The target is a dinitrogenase iron-molybdenum cofactor biosynthesis domain-containing protein from Marinilabiliaceae.

Target sequence: MKACIPIMGNNTLQKERVANDFYKAQHYCIYDFDTDASVIYSLSDTNTIYMSLSEIKKQGIQIIITPNLRPMAAKILFENEIEVYKAVGNVTKENIDHYKRGLLQDFTETMIESKKDCASQSCASCSSSDSCH

Starting minibinder sequence: GPLRDFLEDYVDYFIAKVILGADIEETIKEVVEGLKNHPREAIELAEEYLRDYPFPDPRVRINLYRLIEELKKIA

All structures and mutational effects described here come from computation, and none has been measured experimentally.

The first step introduces Asp9Tyr + Lys17Leu into the binder, and predicted affinity falls sharply. In the parent sequence, Asp9 forms a salt bridge with target Arg70 and hydrogen bonds to the backbone of target Met72 and Ala73, while Lys17 pairs with target Glu79. Neither replacement is charged, which may explain why no reliable complex is predicted.

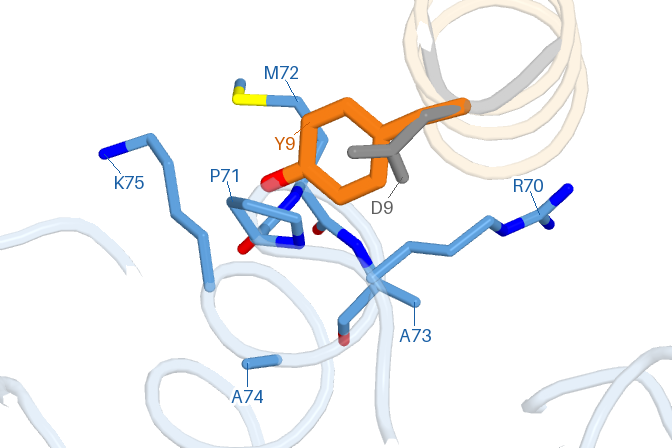
Asp9Tyr overlaid on the parent pose near target Arg70, Met72 and Ala73, with the old side chain gray, the new one orange and target residues blue. Dashes in these pictures mark polar contacts in a single prediction; some don't hold up in repeat predictions, and the text doesn't count them.

With Asp5Lys + Leu20Met, the modelled interaction gets much weaker and the binder has no dependable placement. Binder Asp5 pairs with target Lys24, so a lysine there plausibly turns attraction into repulsion. Replacing Leu20, which rests against target Leu53 and Ile76, may also contribute.

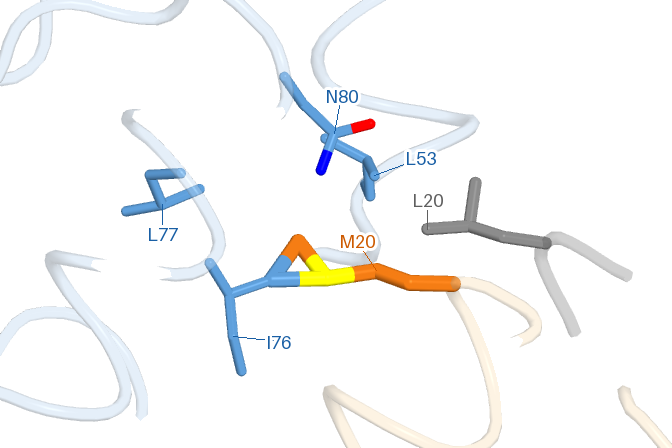
Leu20Met beside target Leu53, Ile76, Leu77 and Asn80.

Glu8Lys + Tyr10His + Tyr53Ile comes out behind in the prediction. The binder moves, and Lys8 only grazes target Arg70, formerly the salt-bridge partner of Glu8. His10 keeps the contact with target Met72, while position 53 trades target Ile49 for Thr48. The charge reversal is one possible cause.

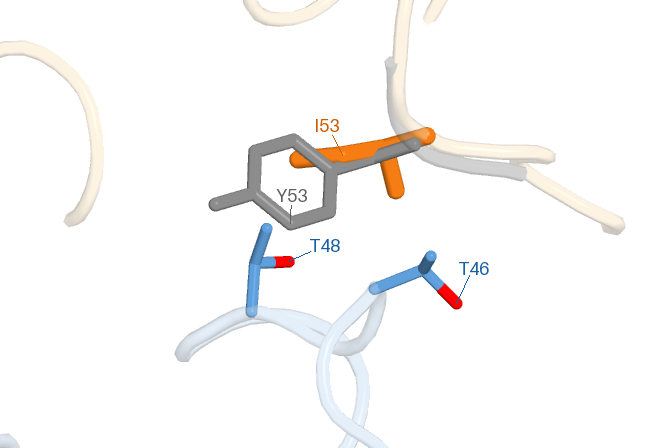
Tyr53Ile near target Thr46 and Thr48, with the old binder overlaid on the new pose.

Predicted affinity increases with Asp12Asn + Glu70Ala, and this variant becomes the parent sequence. Position 12 gives up its salt bridge with target Arg70 and lightly touches target Tyr23 and Ile49, while binder position 70 has no stable contact before or after. In the shifted pose, binder Asp9 also loses its Arg70 bridge, but binder Tyr49 settles against target Ile49. That hydrophobic contact may compensate.

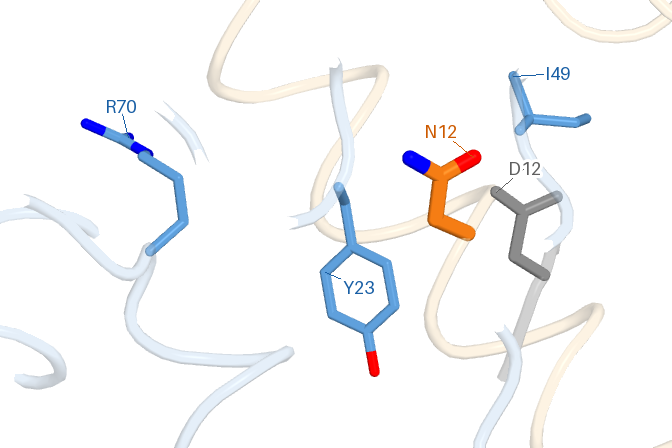
Asp12Asn with target Tyr23, Ile49 and Arg70.

Glu30Asn makes the modelled interaction weaker. Glu30, on the binder's second helix, forms a salt bridge with target Lys75. The shorter, neutral asparagine holds no lasting contact and the pose changes, suggesting that the ion pair helps position the binder.

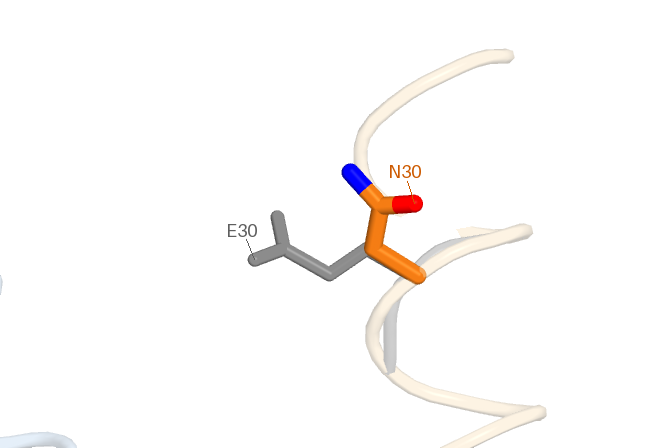
Glu30Asn with the old binder overlaid on the new pose and no target residue near enough to draw.

For Pro2Tyr + Ala16Val, predicted affinity decreases. Binder position 2 has no consistent contact in either form. Val16 presses on target Ile76, which alanine only brushes, and binder Leu20 loses its own contact with Ile76. The branched valine may crowd out that neighbour.

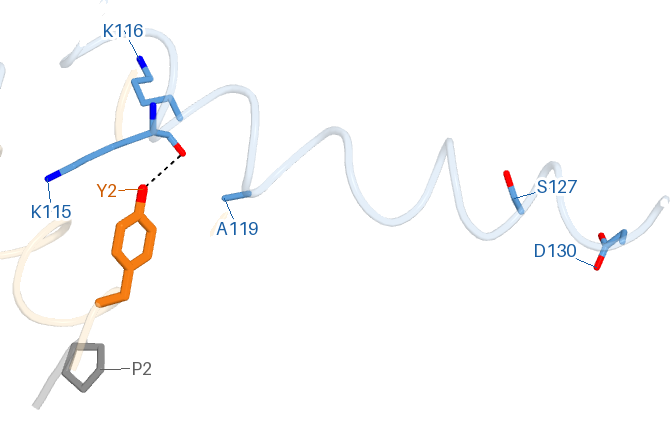
Pro2Tyr with target Lys115, Lys116, Ala119, Ser127 and Asp130.

Ala16Gly comes out ahead in the prediction and is carried forward. Gly16 retains marginal contact with target Ile76 and also brushes target Tyr50. Glycine usually destabilizes helices, but here the missing methyl group may let the first helix fit more closely against the target.

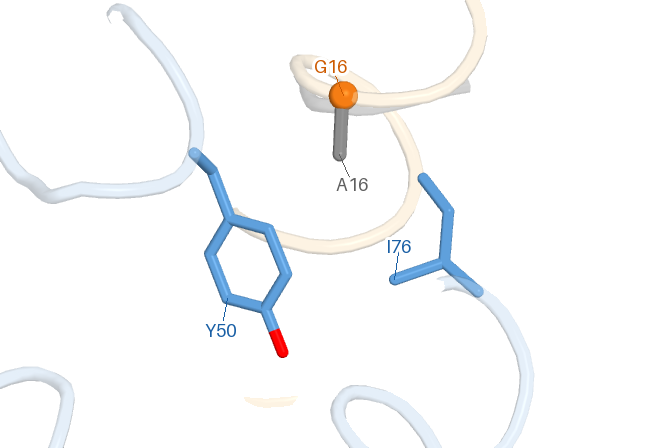
Ala16Gly with target Tyr50 and Ile76.

Tyr10Pro + Leu20Pro + Glu30Asn lowers predicted affinity steeply, leaving no credible binding mode. The mutations remove the side chains that meet target Met72, Leu53, Ile76 and Lys75. The two prolines also probably disrupt the first helix, since proline cannot donate a backbone hydrogen bond.

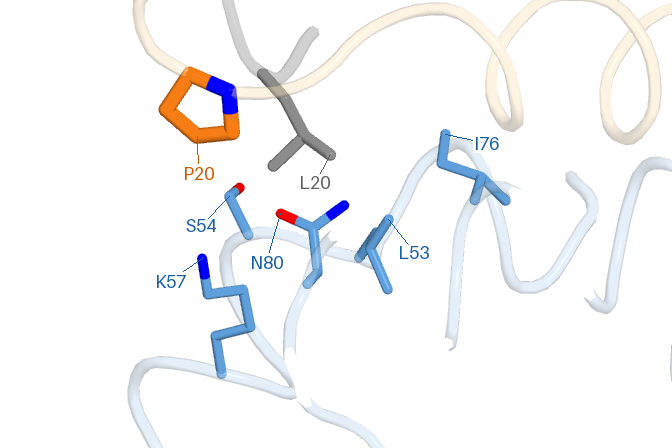
Leu20Pro overlaid on the parent pose near target Leu53, Ser54, Ile76 and Asn80.

The modelled interaction gets weaker with Glu30Leu. The binder shifts, and Leu30 merely skims target Met72 and Lys75. A hydrophobic side chain apparently cannot make up for the lost salt bridge.

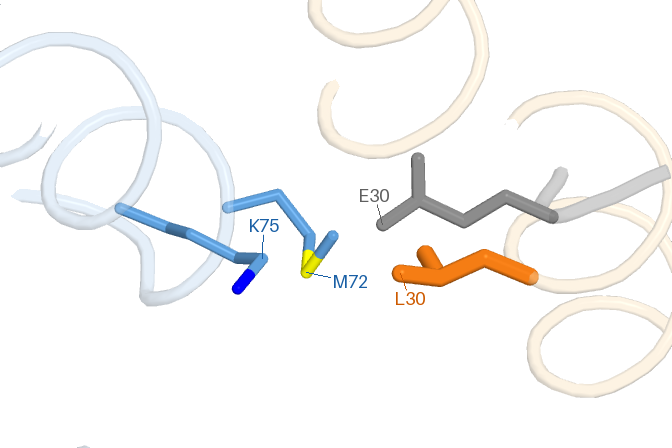
Glu30Leu with target Met72 and Lys75.

Gly34Arg comes out far behind in the prediction, with no well-defined complex. Gly34, in the binder's second helix, has no regular target contact, so lost contacts do not explain the result. A long, charged side chain may simply not fit there.

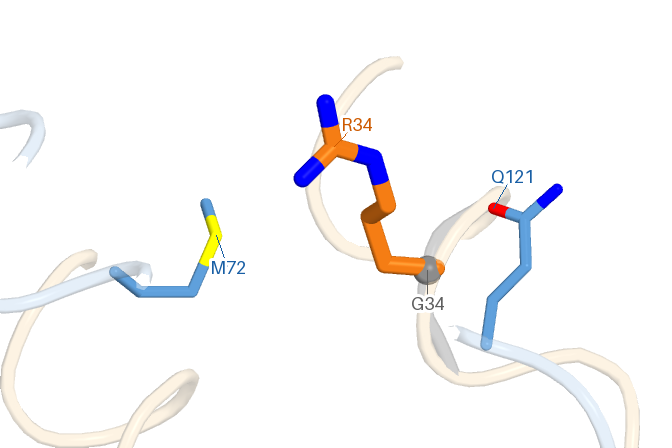
Gly34Arg overlaid on the parent pose near target Met72 and Gln121.

Predicted affinity falls with Glu30Gln. The bridge to target Lys75 disappears, nothing persistent replaces it, and the pose moves. Because glutamine nearly matches glutamate in size and shape, the negative charge appears to be what matters.

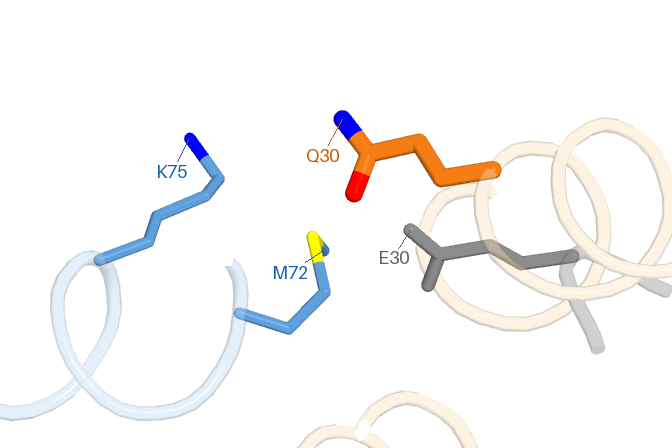
Glu30Gln with target Met72 and Lys75.

Ile19Val + Pro54Glu decreases predicted affinity. Binder Ile19 lies against target Met51, whereas the smaller valine only grazes target Ser54 in an altered pose. In the binder's loop, Pro54 lightly touches target Asp45, Thr46 and Asn47, and Glu54 keeps just the faint Asn47 contact. The lost Met51 packing may account for the decline.

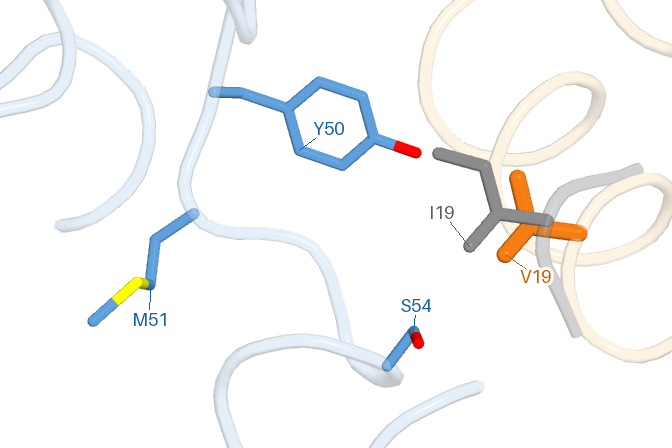
Ile19Val with target Tyr50, Met51 and Ser54.

With Leu3Arg + Asp9Asn + Glu30Gln, the modelled interaction gets far weaker and no trustworthy pose emerges. Binder Leu3 has no stable target contact, but the other mutations neutralize two interface carboxylates. Asparagine may be a poorer acceptor than Asp9 for the backbone of target Met72 and Ala73, compounding the loss of the bridge to target Lys75.

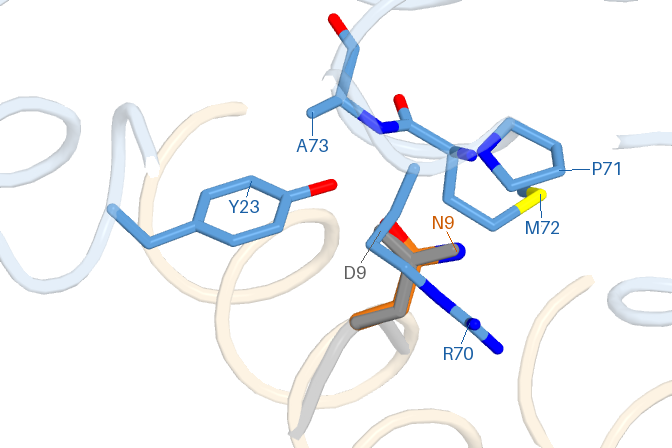
Asp9Asn overlaid on the parent pose near target Arg70, Met72 and Ala73.

Predicted affinity rises with Leu3Asn + Ile19Val + Pro54Glu, giving a new parent sequence. Val19 preserves the packing on target Met51, which binder Tyr53 now joins. Glu54 rests against target Thr46, and their backbones form a hydrogen bond. Only Leu3Asn separates this variant from the earlier Ile19Val + Pro54Glu pair, yet Asn3 has no steady hold on the target, so its effect is presumably indirect.

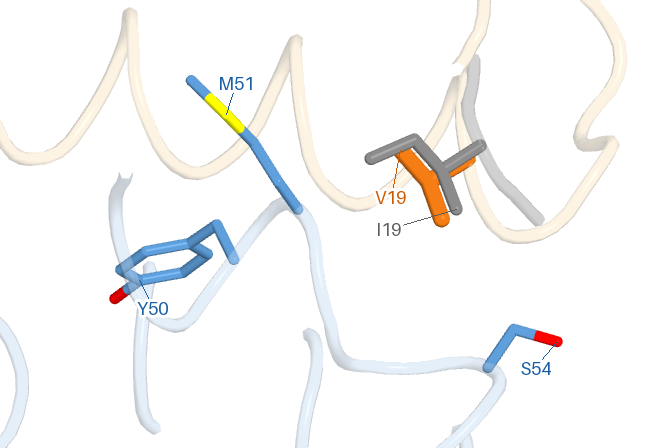
Ile19Val alongside target Tyr50, Met51 and Ser54.

Glu30Gln + Glu54Gln produces a large decrease in predicted affinity. The bridge to target Lys75 and the hydrogen bond to target Thr46 both vanish, leaving Gln54 just brushing target Asn47. As the binder shifts, its Val19 leaves target Met51 and its Tyr53 leaves target Thr46 and Asn47. New backbone hydrogen bonds from binder Asn12 and Gly16 to target Tyr50, and packing of binder Tyr49 on target Ile49, apparently do not offset these losses.

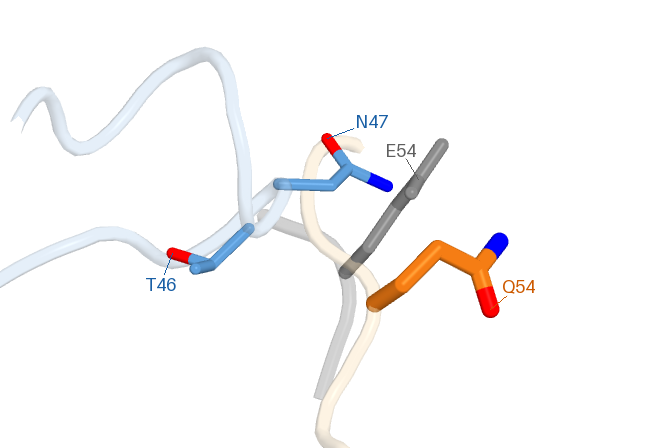
Glu54Gln with target Thr46 and Asn47.

The modelled interaction gets stronger with Glu8Gln + Val19Asn, and both mutations are kept. Binder position 8 remains peripheral, losing a faint contact with target Lys24 and still grazing target Tyr23. Asn19 keeps the packing on target Met51 and adds hydrogen bonds to the backbone of target Met51, Leu53 and Ser54, plus another to Ser54. Binder Ile15 gains contact with target Met51, and binder Leu20 with target Asn80. The amide's ability to both donate and accept hydrogen bonds makes Asn19 the likelier contributor, although it is not tested alone.

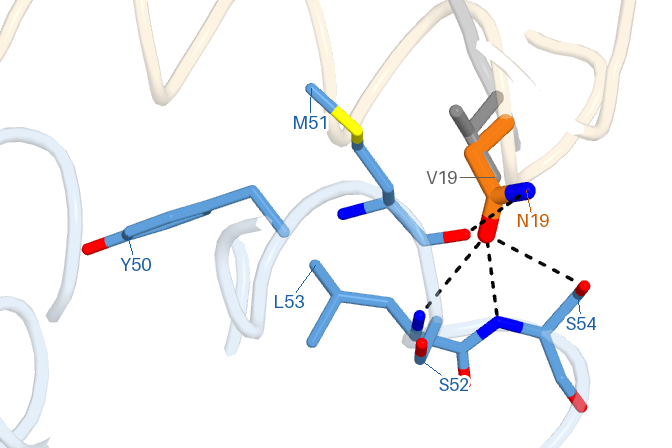
Val19Asn with target Met51, Leu53 and Ser54.

This variant is the best overall, with a confidently modelled interface and a predicted affinity far above that of the start. It carries Leu3Asn + Glu8Gln + Asp12Asn + Ala16Gly + Ile19Asn + Pro54Glu + Glu70Ala.

Final sequence: GPNRDFLQDYVNYFIGKVNLGADIEETIKEVVEGLKNHPREAIELAEEYLRDYEFPDPRVRINLYRLIEALKKIA

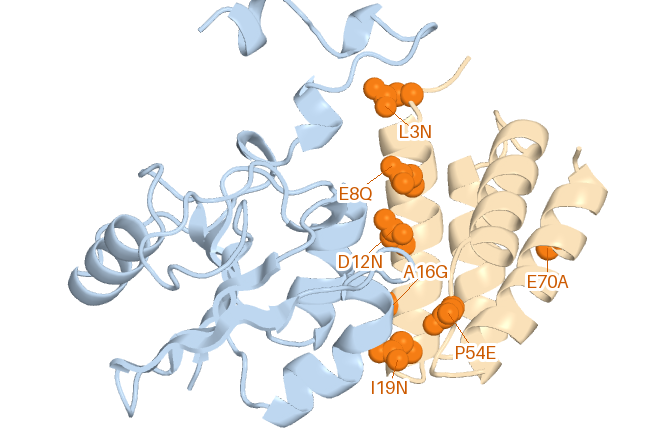
The final complex, with the target pale blue, the binder pale orange and side chains that differ from the start as orange spheres.

For this target, the predictions favor a first helix with hydrophobic contacts flanked by complementary charges. Binder Tyr10, Tyr13 and Leu20 cover target Met72, Ile76 and Leu53, while binder Ile15, Tyr53 and Phe55 gather around target Met51. Acidic residues at binder positions 5, 9 and 30 pair with target Lys24, Arg70 and Lys75, and binder Lys17 pairs with target Glu79. The evidence is clearest for Glu30, where three separate neutral replacements each lower predicted affinity.

The models also favor glycine at binder position 16, asparagine at 19 to engage the target backbone, and a loop that brings Glu54 against target Thr46. Binder positions 8 and 12 need not be acidic. The predictions argue against arginine at binder position 34 and, on the evidence of combined mutations only, against added bulk at 16, prolines in the first helix, and removing or reversing the charges at 5, 9 and 17.